The target, NAD(P)H-quinone oxidoreductase subunit O from Nostoc punctiforme: MAVKKGDMVRAIREKLENSLEAKASDTRFPPYLFDSKGEIVDIKGDYALIKFGKVPTPNVWLRVDQLEEFK

The starting design, a 92-residue minibinder: SPPLFLTNEEFERLQWKYMKEVFVENGIPVSSDAEEMAKIVAKFLSDEEIGRATDQMVERFKKDLPQASDEQVEAFRFQAKQMLLFLKHLNQ

Predicted starting complex, target first:
């Protein structure tokens, strides 16, 4: 899966909810991860830094394999 | 919800600040260099320990910013946890 800075994405709920790291501790997911368009602003290793431009929150690191294109 | 207005940069600064304070409190090494912090997180923190460190960071956030809404607290919590996971896996 190839992603680059500027790609518009959203998080895939099932891949976040079913991840080992989500099961390792009590995790709640802000709804804007799934309902809002996010811009990739950095990529390092298996993670992308996502800016959800319509929310007053910091950018968030998400695994690339937990993302899909936001159309 | 009120005018707790933090830029992305201010939020990130608080997350790094609280991460370092929590690490010191728990006897975990700290560094100002992000690559070194990534090695430290990978060496010293399991996924469960990341969850506990995140909770400690959130308590500091709530103490410093008692006017933060529940939504802002939960956004901070998720983003803090994801920062620690990113650091843990950056060099793996």
């Amino acid at each position: 899966m190839a992603v680059k800075k500027g790609d518009m994405v959203r998080a895939i709920r099932e891949k976040l909810e079913n991840s080992l790291e989500a099961k390792a501790s009590d995790t709640r997911f802000p709804p804007y991860l799934f309902d809002s368009k996010g811009e990739i602003v950095d990529i390092k290793g298996d993670y992308a830094l996502i800016k959800f431009g319509k929310v007053p929150t910091p950018n968030v690191w998400l695994r690339v394999d937990q993302l899909e294109e936001f159309k | 919800s009120p005018p707790l207005f933090l830029t992305n940069e201010e939020f990130e600064r608080l997350q790094w600040k609280y991460m370092k304070e929590v690490f010191v409190e728990n006897g975990i090494p700290v560094s100002s260099d992000a690559e070194e912090m990534a090695k430290i997180v990978a060496k010293f923190l399991s996924d469960e320990e990341i969850g506990r460190a995140t909770d400690q960071m959130v308590e500091r956030f709530k103490k410093d910013l008692p006017q933060a809404s529940d939504e802002q607290v939960e956004a901070f919590r998720f983003q803090a946890k994801q920062m620690l996971l990113f650091l843990k896996h950056l060099n793996q």

The site on the target comprised a helix bearing Leu20, Glu21 and Ala24, a loop from Ser25 to Pro30 leading toward Tyr32, a second loop from Pro56 to Asn59, and strands carrying Lys44, Tyr47 and Val60 to Leu62. The binder met it mainly through helix 4. All structures and binding outcomes here were computed rather than measured. Below, residues belong to the binder unless marked as the target's.

## Step 1: positions 8, 74, 75 and 79

With alanine in place of both Asn8 and Gln79, leucine in place of Glu74 and aspartate in place of Ala75, predicted binding improved. On helix 4, Leu74 gave up a salt bridge to target Arg28 but lay against that residue and target Pro30, while Asp75 gained a hydrogen bond to target Tyr32. Both alanines still touched target Pro58. No edit could be credited alone, and all four passed into the current lead.

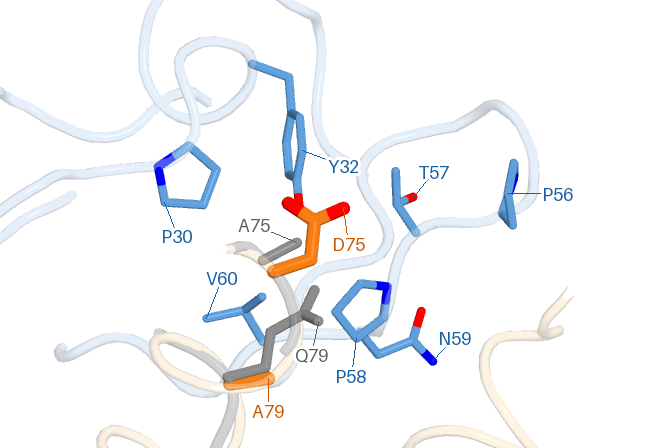
Aspartate in place of Ala75 and alanine in place of Gln79 near target Tyr32 and Pro58, with old side chains gray, new ones orange and target residues blue. Only one of the repeated predictions is pictured each time, with dashes for its possible hydrogen bonds; the discussion ignores those that don't recur across predictions.

## Step 2: position 6

Here phenylalanine in place of Leu6 kept predicted binding steady. Either side chain at this loop position only grazed target Pro56, so the ring apparently found little to cover. The edit was set aside.

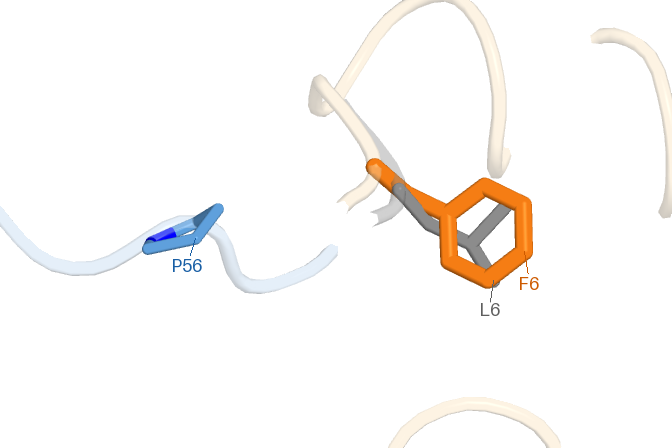
Phenylalanine in place of Leu6 beside target Pro56.

## Step 3: positions 5, 6, 85 and 86

Carrying leucine in place of Phe5, phenylalanine in place of Leu6 and isoleucine in place of both Leu85 and Phe86, the modelled complex appeared far less stable than the current lead. Position 5 lost target Val55 and position 86 lost target Lys44, although Ile85 reached target Tyr47. The unedited Gln82 also slipped off target Val60. The decline could not be traced to one edit, and none was kept.

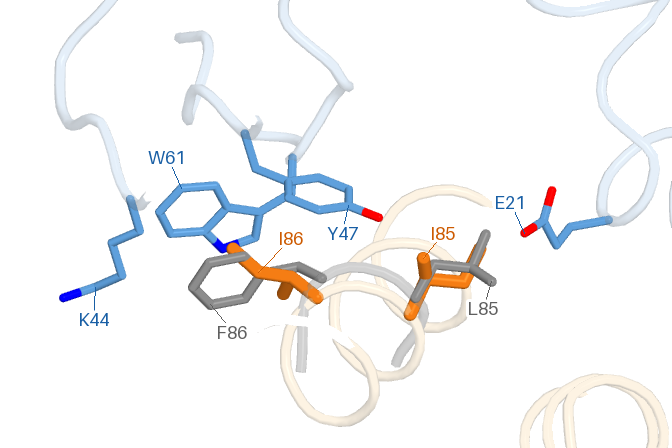
Isoleucine in place of Leu85 and Phe86, with target Glu21, Lys44, Tyr47 and Trp61.

## Step 4: position 75

Predicted binding, given tyrosine in place of Asp75, stayed level. The ring traded the hydrogen bond to target Tyr32 for added contact with target Pro30 and Thr57, plausibly an even exchange. Aspartate remained.

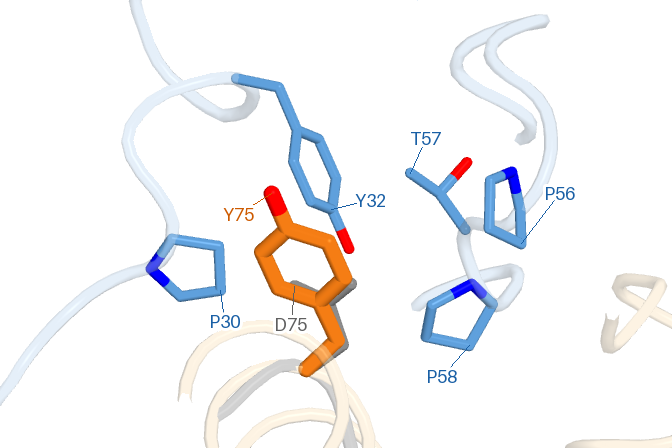
Tyrosine in place of Asp75 among target Pro30, Tyr32, Thr57 and Pro58.

## Step 5: positions 5 and 47

The computed effect of valine in place of Phe5 and leucine in place of Asp47 was better engagement of the target. On helix 3, Asp47 had lacked a steady partner, and in the starting design it had sat near the like charge of target Glu21. Leucine settled against target Leu20, Glu21 and Ala24, a partly nonpolar face that probably suited it better. Val5 shifted contact from target Val55 to Pro56, and His89 gained a hydrogen bond to target Tyr47. Both edits entered the current lead, their separate shares unknown.

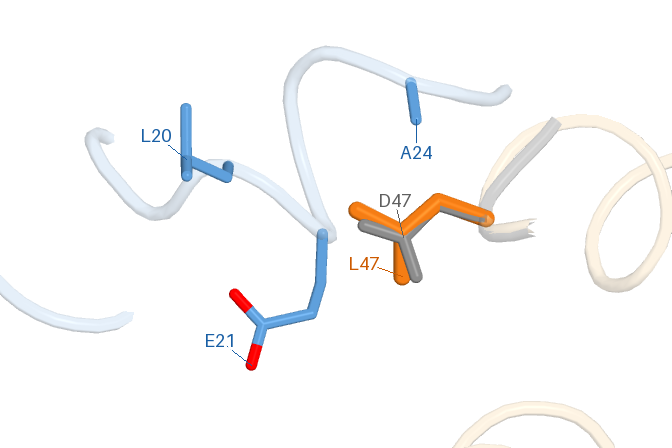
Leucine in place of Asp47 beside target Leu20, Glu21 and Ala24.

## Step 6: positions 12 and 32

Taken together, aspartate in place of Glu12 and aspartate in place of Ser32 appeared neutral for predicted binding. Neither position, one on helix 1 and one in a loop, held a lasting contact with the target before or after. Neither edit was retained.

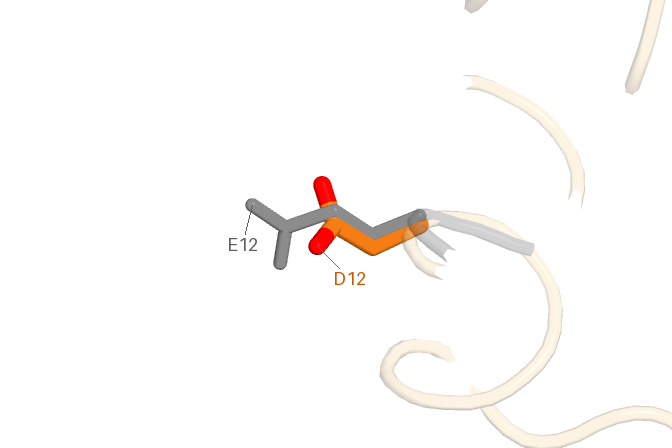
Aspartate in place of Glu12, with no target residue close enough to draw.

## Step 7: positions 6, 47, 74 and 83

With phenylalanine in place of Leu6, isoleucine in place of Leu74 and tyrosine in place of both Leu47 and Met83, predicted binding deteriorated. Ile74 kept the same partners, and Phe6 and Tyr83 made fuller contact with target Pro56 and Trp61, respectively. The binder's Tyr47, however, lost target Leu20 and Ala24. A poorer fit of this ring was a possible cause, though not an isolated one. The current lead stood.

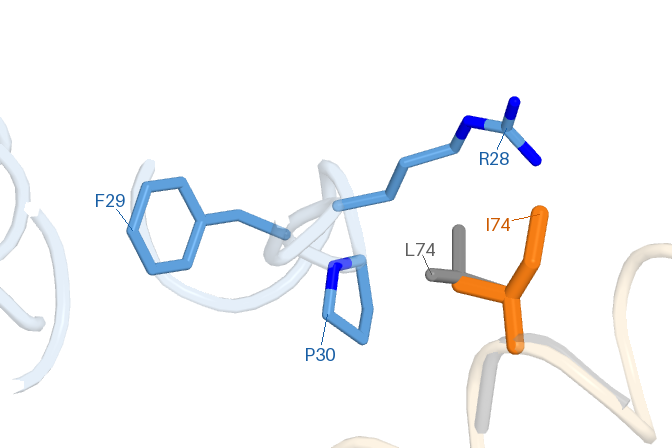
Isoleucine in place of Leu74 beside target Arg28, Phe29 and Pro30.

## Step 8: position 82

Here phenylalanine in place of Gln82 lowered predicted binding. From helix 4, glutamine had rested on target Val60 and Trp61 and hydrogen-bonded to the latter's backbone. The ring, unable to form that bond, met target Leu16 and Leu62 instead. New nonpolar contact apparently could not replace the polar anchor, and glutamine stayed.

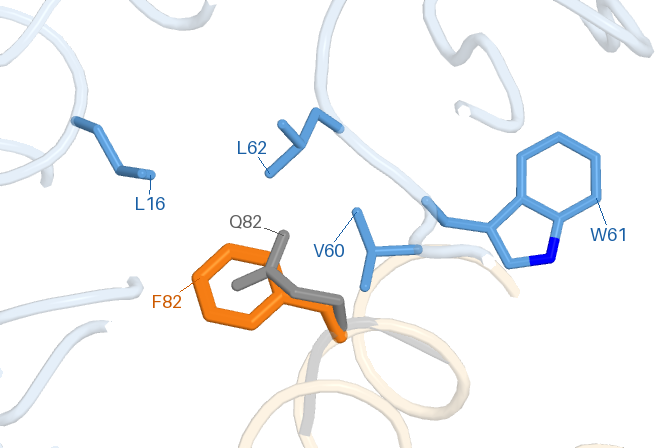
Phenylalanine in place of Gln82 among target Leu16, Val60, Trp61 and Leu62.

## Step 9: positions 5, 81, 86 and 91

Carrying isoleucine in place of Val5, arginine in place of both Lys81 and Phe86, and alanine in place of Asn91, the modelled complex appeared less stable than the current lead. Arg81 hydrogen-bonded to target Thr27 but lost lysine's bonds to target Glu21 and Ser25. Arg86 and Leu90 parted from target Lys44, perhaps through repulsion between positive charges. Ile5 only brushed target Pro56, and position 91 remained outside the interface. The set was discarded.

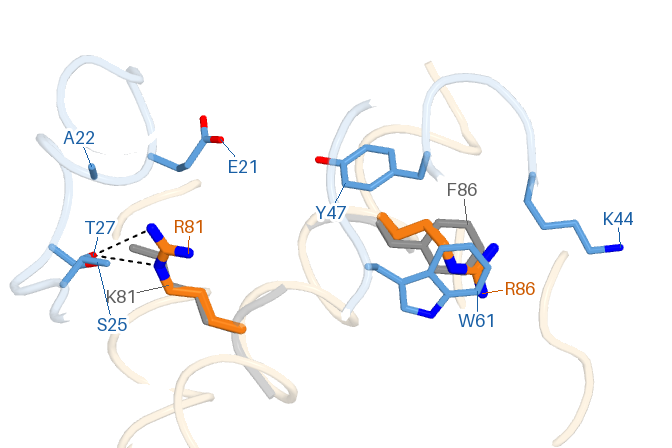
Arginine in place of Lys81 and Phe86, with target Glu21, Ser25, Thr27, Lys44 and Trp61.

## Step 10: positions 71, 75, 78 and 86

Predicted binding, given tyrosine in place of Glu71 and valine in place of Asp75, Phe78 and Phe86, stayed level. Val78 no longer reached target Leu33, Val60 or Leu62, Val75 lost the bond to target Tyr32, and Val86 lost target Lys44. Tyr71 may have compensated by covering target Pro30 and Pro31, as may a new salt bridge from Arg77 to target Asp26. The current lead was unchanged.

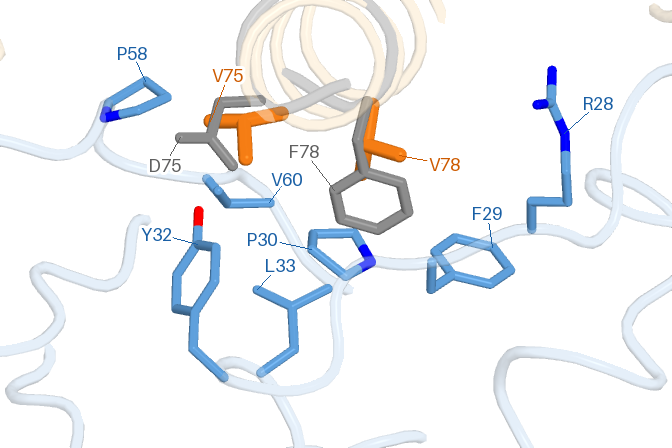
Valine in place of Asp75 and Phe78 near target Phe29, Pro30, Tyr32, Leu33 and Val60.

## Step 11: position 32

Aspartate in place of Ser32 left computed engagement comparable to that of the current lead. As in step 6, this loop residue had no steady partner on the target, and serine was retained.

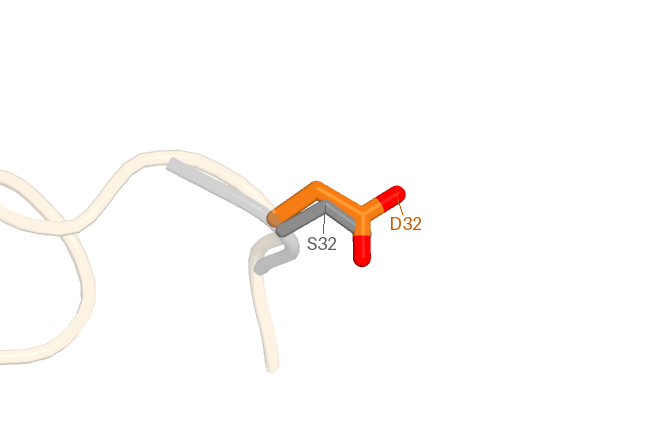
Aspartate in place of Ser32, with no target residue near enough to show.

## Step 12: positions 75 and 86

Taken as a pair, isoleucine in place of Asp75 and glutamate in place of Phe86 were predicted to disfavor binding. Ile75 swapped the hydrogen bond to target Tyr32 for contact with target Pro30, while Glu86 lost target Lys44 despite their opposite charges. Since position 75 had tolerated other residues, the likelier cost was a carboxylate lying against the rings of target Tyr47 and Trp61. Both edits were dropped.

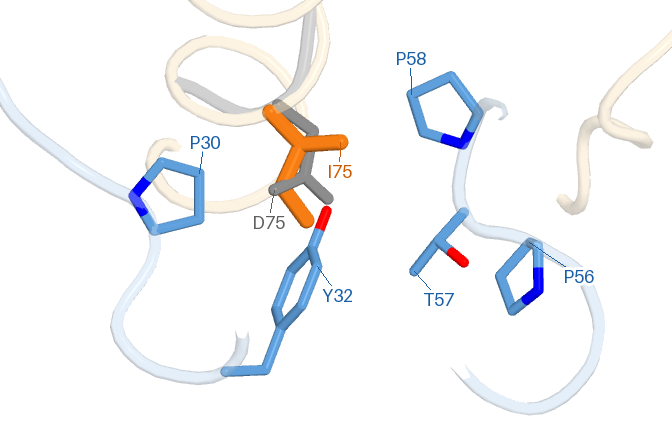
Isoleucine in place of Asp75 near target Pro30, Tyr32 and Pro58.

## Step 13: position 11

With tyrosine in place of Phe11, predicted binding improved slightly. Either ring reached from helix 1 to target Thr57 and Pro58, so the contacts did not explain the gain. Tyr11 joined the current lead.

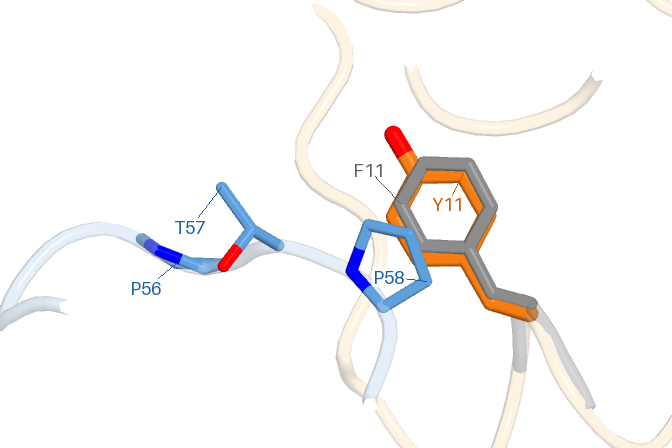
Tyrosine in place of Phe11 beside target Pro56, Thr57 and Pro58.

## Step 14: positions 15 and 75

Here isoleucine in place of Gln15 and histidine in place of Asp75 kept predicted binding steady. Position 15 lost only a glancing touch on target Pro58. His75 gave up the bond to target Tyr32 and gained target Pro30, much as tyrosine had. Neither edit was adopted.

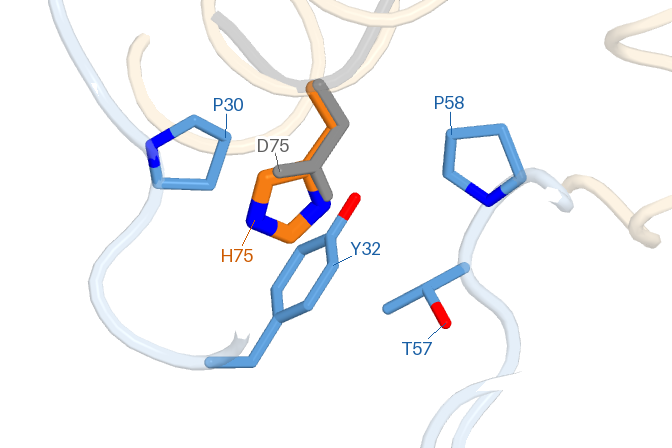
Histidine in place of Asp75 among target Pro30, Tyr32, Thr57 and Pro58.

## Step 15: position 11

Carrying valine in place of Tyr11, the modelled complex appeared about as stable as the current lead. Valine held on to target Pro58, while Asp75 picked up the lost contact with target Thr57. A ring thus seemed dispensable here, although Tyr11 was kept.

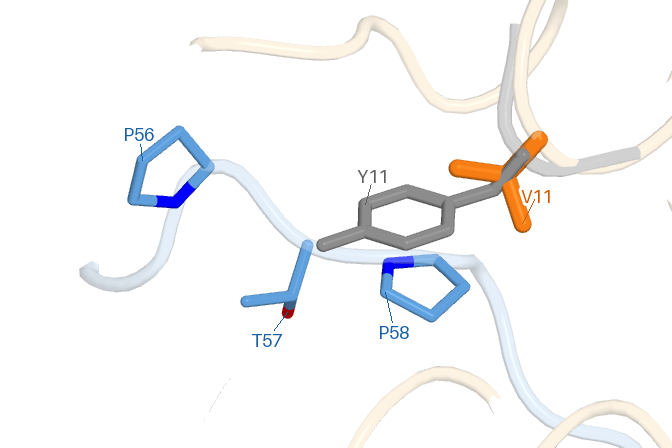
Valine in place of Tyr11 beside target Pro56, Thr57 and Pro58.

## Step 16: positions 11 and 82

Predicted binding, given valine in place of Tyr11 and alanine in place of Gln82, dropped sharply. Alanine scarcely reached target Val60 and Trp61 and lost the backbone hydrogen bond, while Leu47 came away from target Leu20 and Ala24. Because Val11 alone had been neutral, the loss pointed to position 82. The current lead stood.

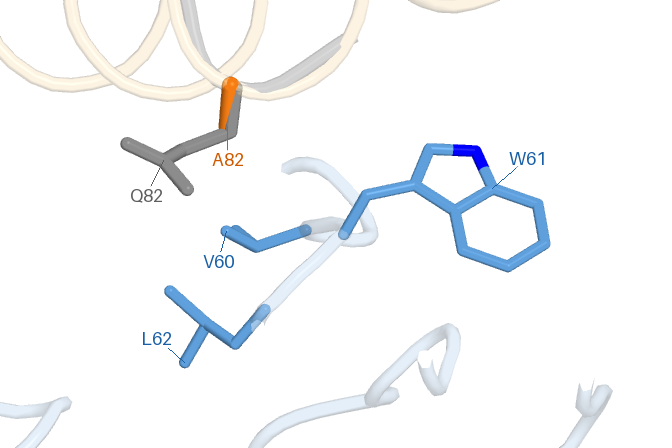
Alanine in place of Gln82 near target Val60, Trp61 and Leu62.

## Step 17: positions 6, 74, 81 and 85

The computed effect of serine in place of Leu6, lysine in place of Leu74, tyrosine in place of Lys81 and tryptophan in place of Leu85 was reduced engagement. Ser6 stayed peripheral, and Lys74 left target Arg28 and Pro30, possibly repelled by the arginine. Tyr81 kept the hydrogen bond to the backbone of target Glu21 but lost those to target Ser25 and Thr27. Trp85 reached target Leu20 and Tyr47 as the binder's Leu47 lost target Leu20 and Ala24, suggesting crowding. None of the edits was kept.

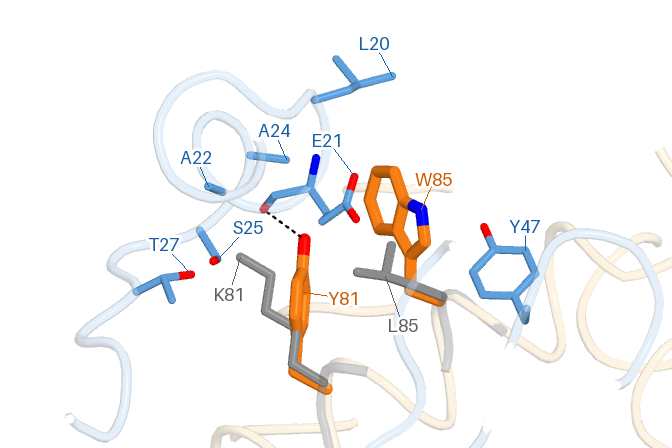
Tyrosine in place of Lys81 and tryptophan in place of Leu85, with target Leu20, Glu21, Ser25, Thr27 and Tyr47.

## The best design and what the target favored

The best design combined steps 1, 5 and 13, had a confidently modelled interface and was predicted to bind far better than the start: SPPLVLTAEEYERLQWKYMKEVFVENGIPVSSDAEEMAKIVAKFLSLEEIGRATDQMVERFKKDLPQASDEQVLDFRFAAKQMLLFLKHLNQ

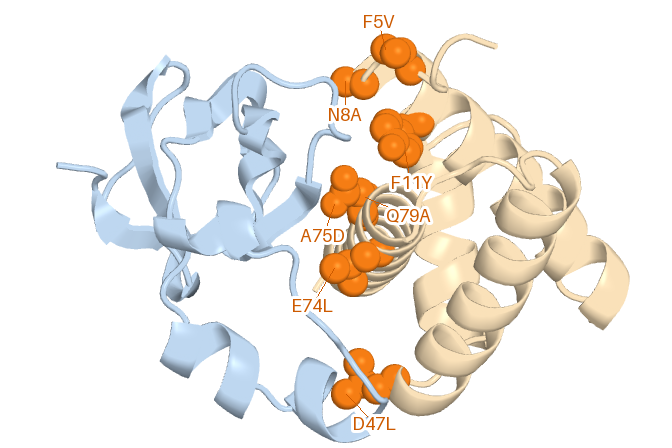
The whole final complex, with the target pale blue, the binder pale orange and side chains that differ from the start as orange spheres.

The predictions favored a helix 4 that set polar anchors among nonpolar contacts. The clearest preference was for Gln82, bonded to the backbone of target Trp61, where both a ring and a short side chain fared worse. Evidence from combined edits also supported Lys81 bonding to target Glu21, Ser25 and Thr27, leucine at 74 against target Arg28 and Pro30, and, on helix 3, leucine at 47 against target Leu20 and Ala24.

Phe78 covered a nonpolar patch around target Phe29, Leu33 and Val60, and Phe86 lay on target Tyr47 and Trp61, although valine at both was tolerated in one combination. Position 75 accepted aspartate, tyrosine or histidine, position 11 slightly preferred tyrosine to phenylalanine, and the edits at 12 and 32 made little difference. The predictions argued most firmly against replacing Gln82, and more tentatively against charge at 86, lysine at 74 and bulky rings at 47, 81 or 85.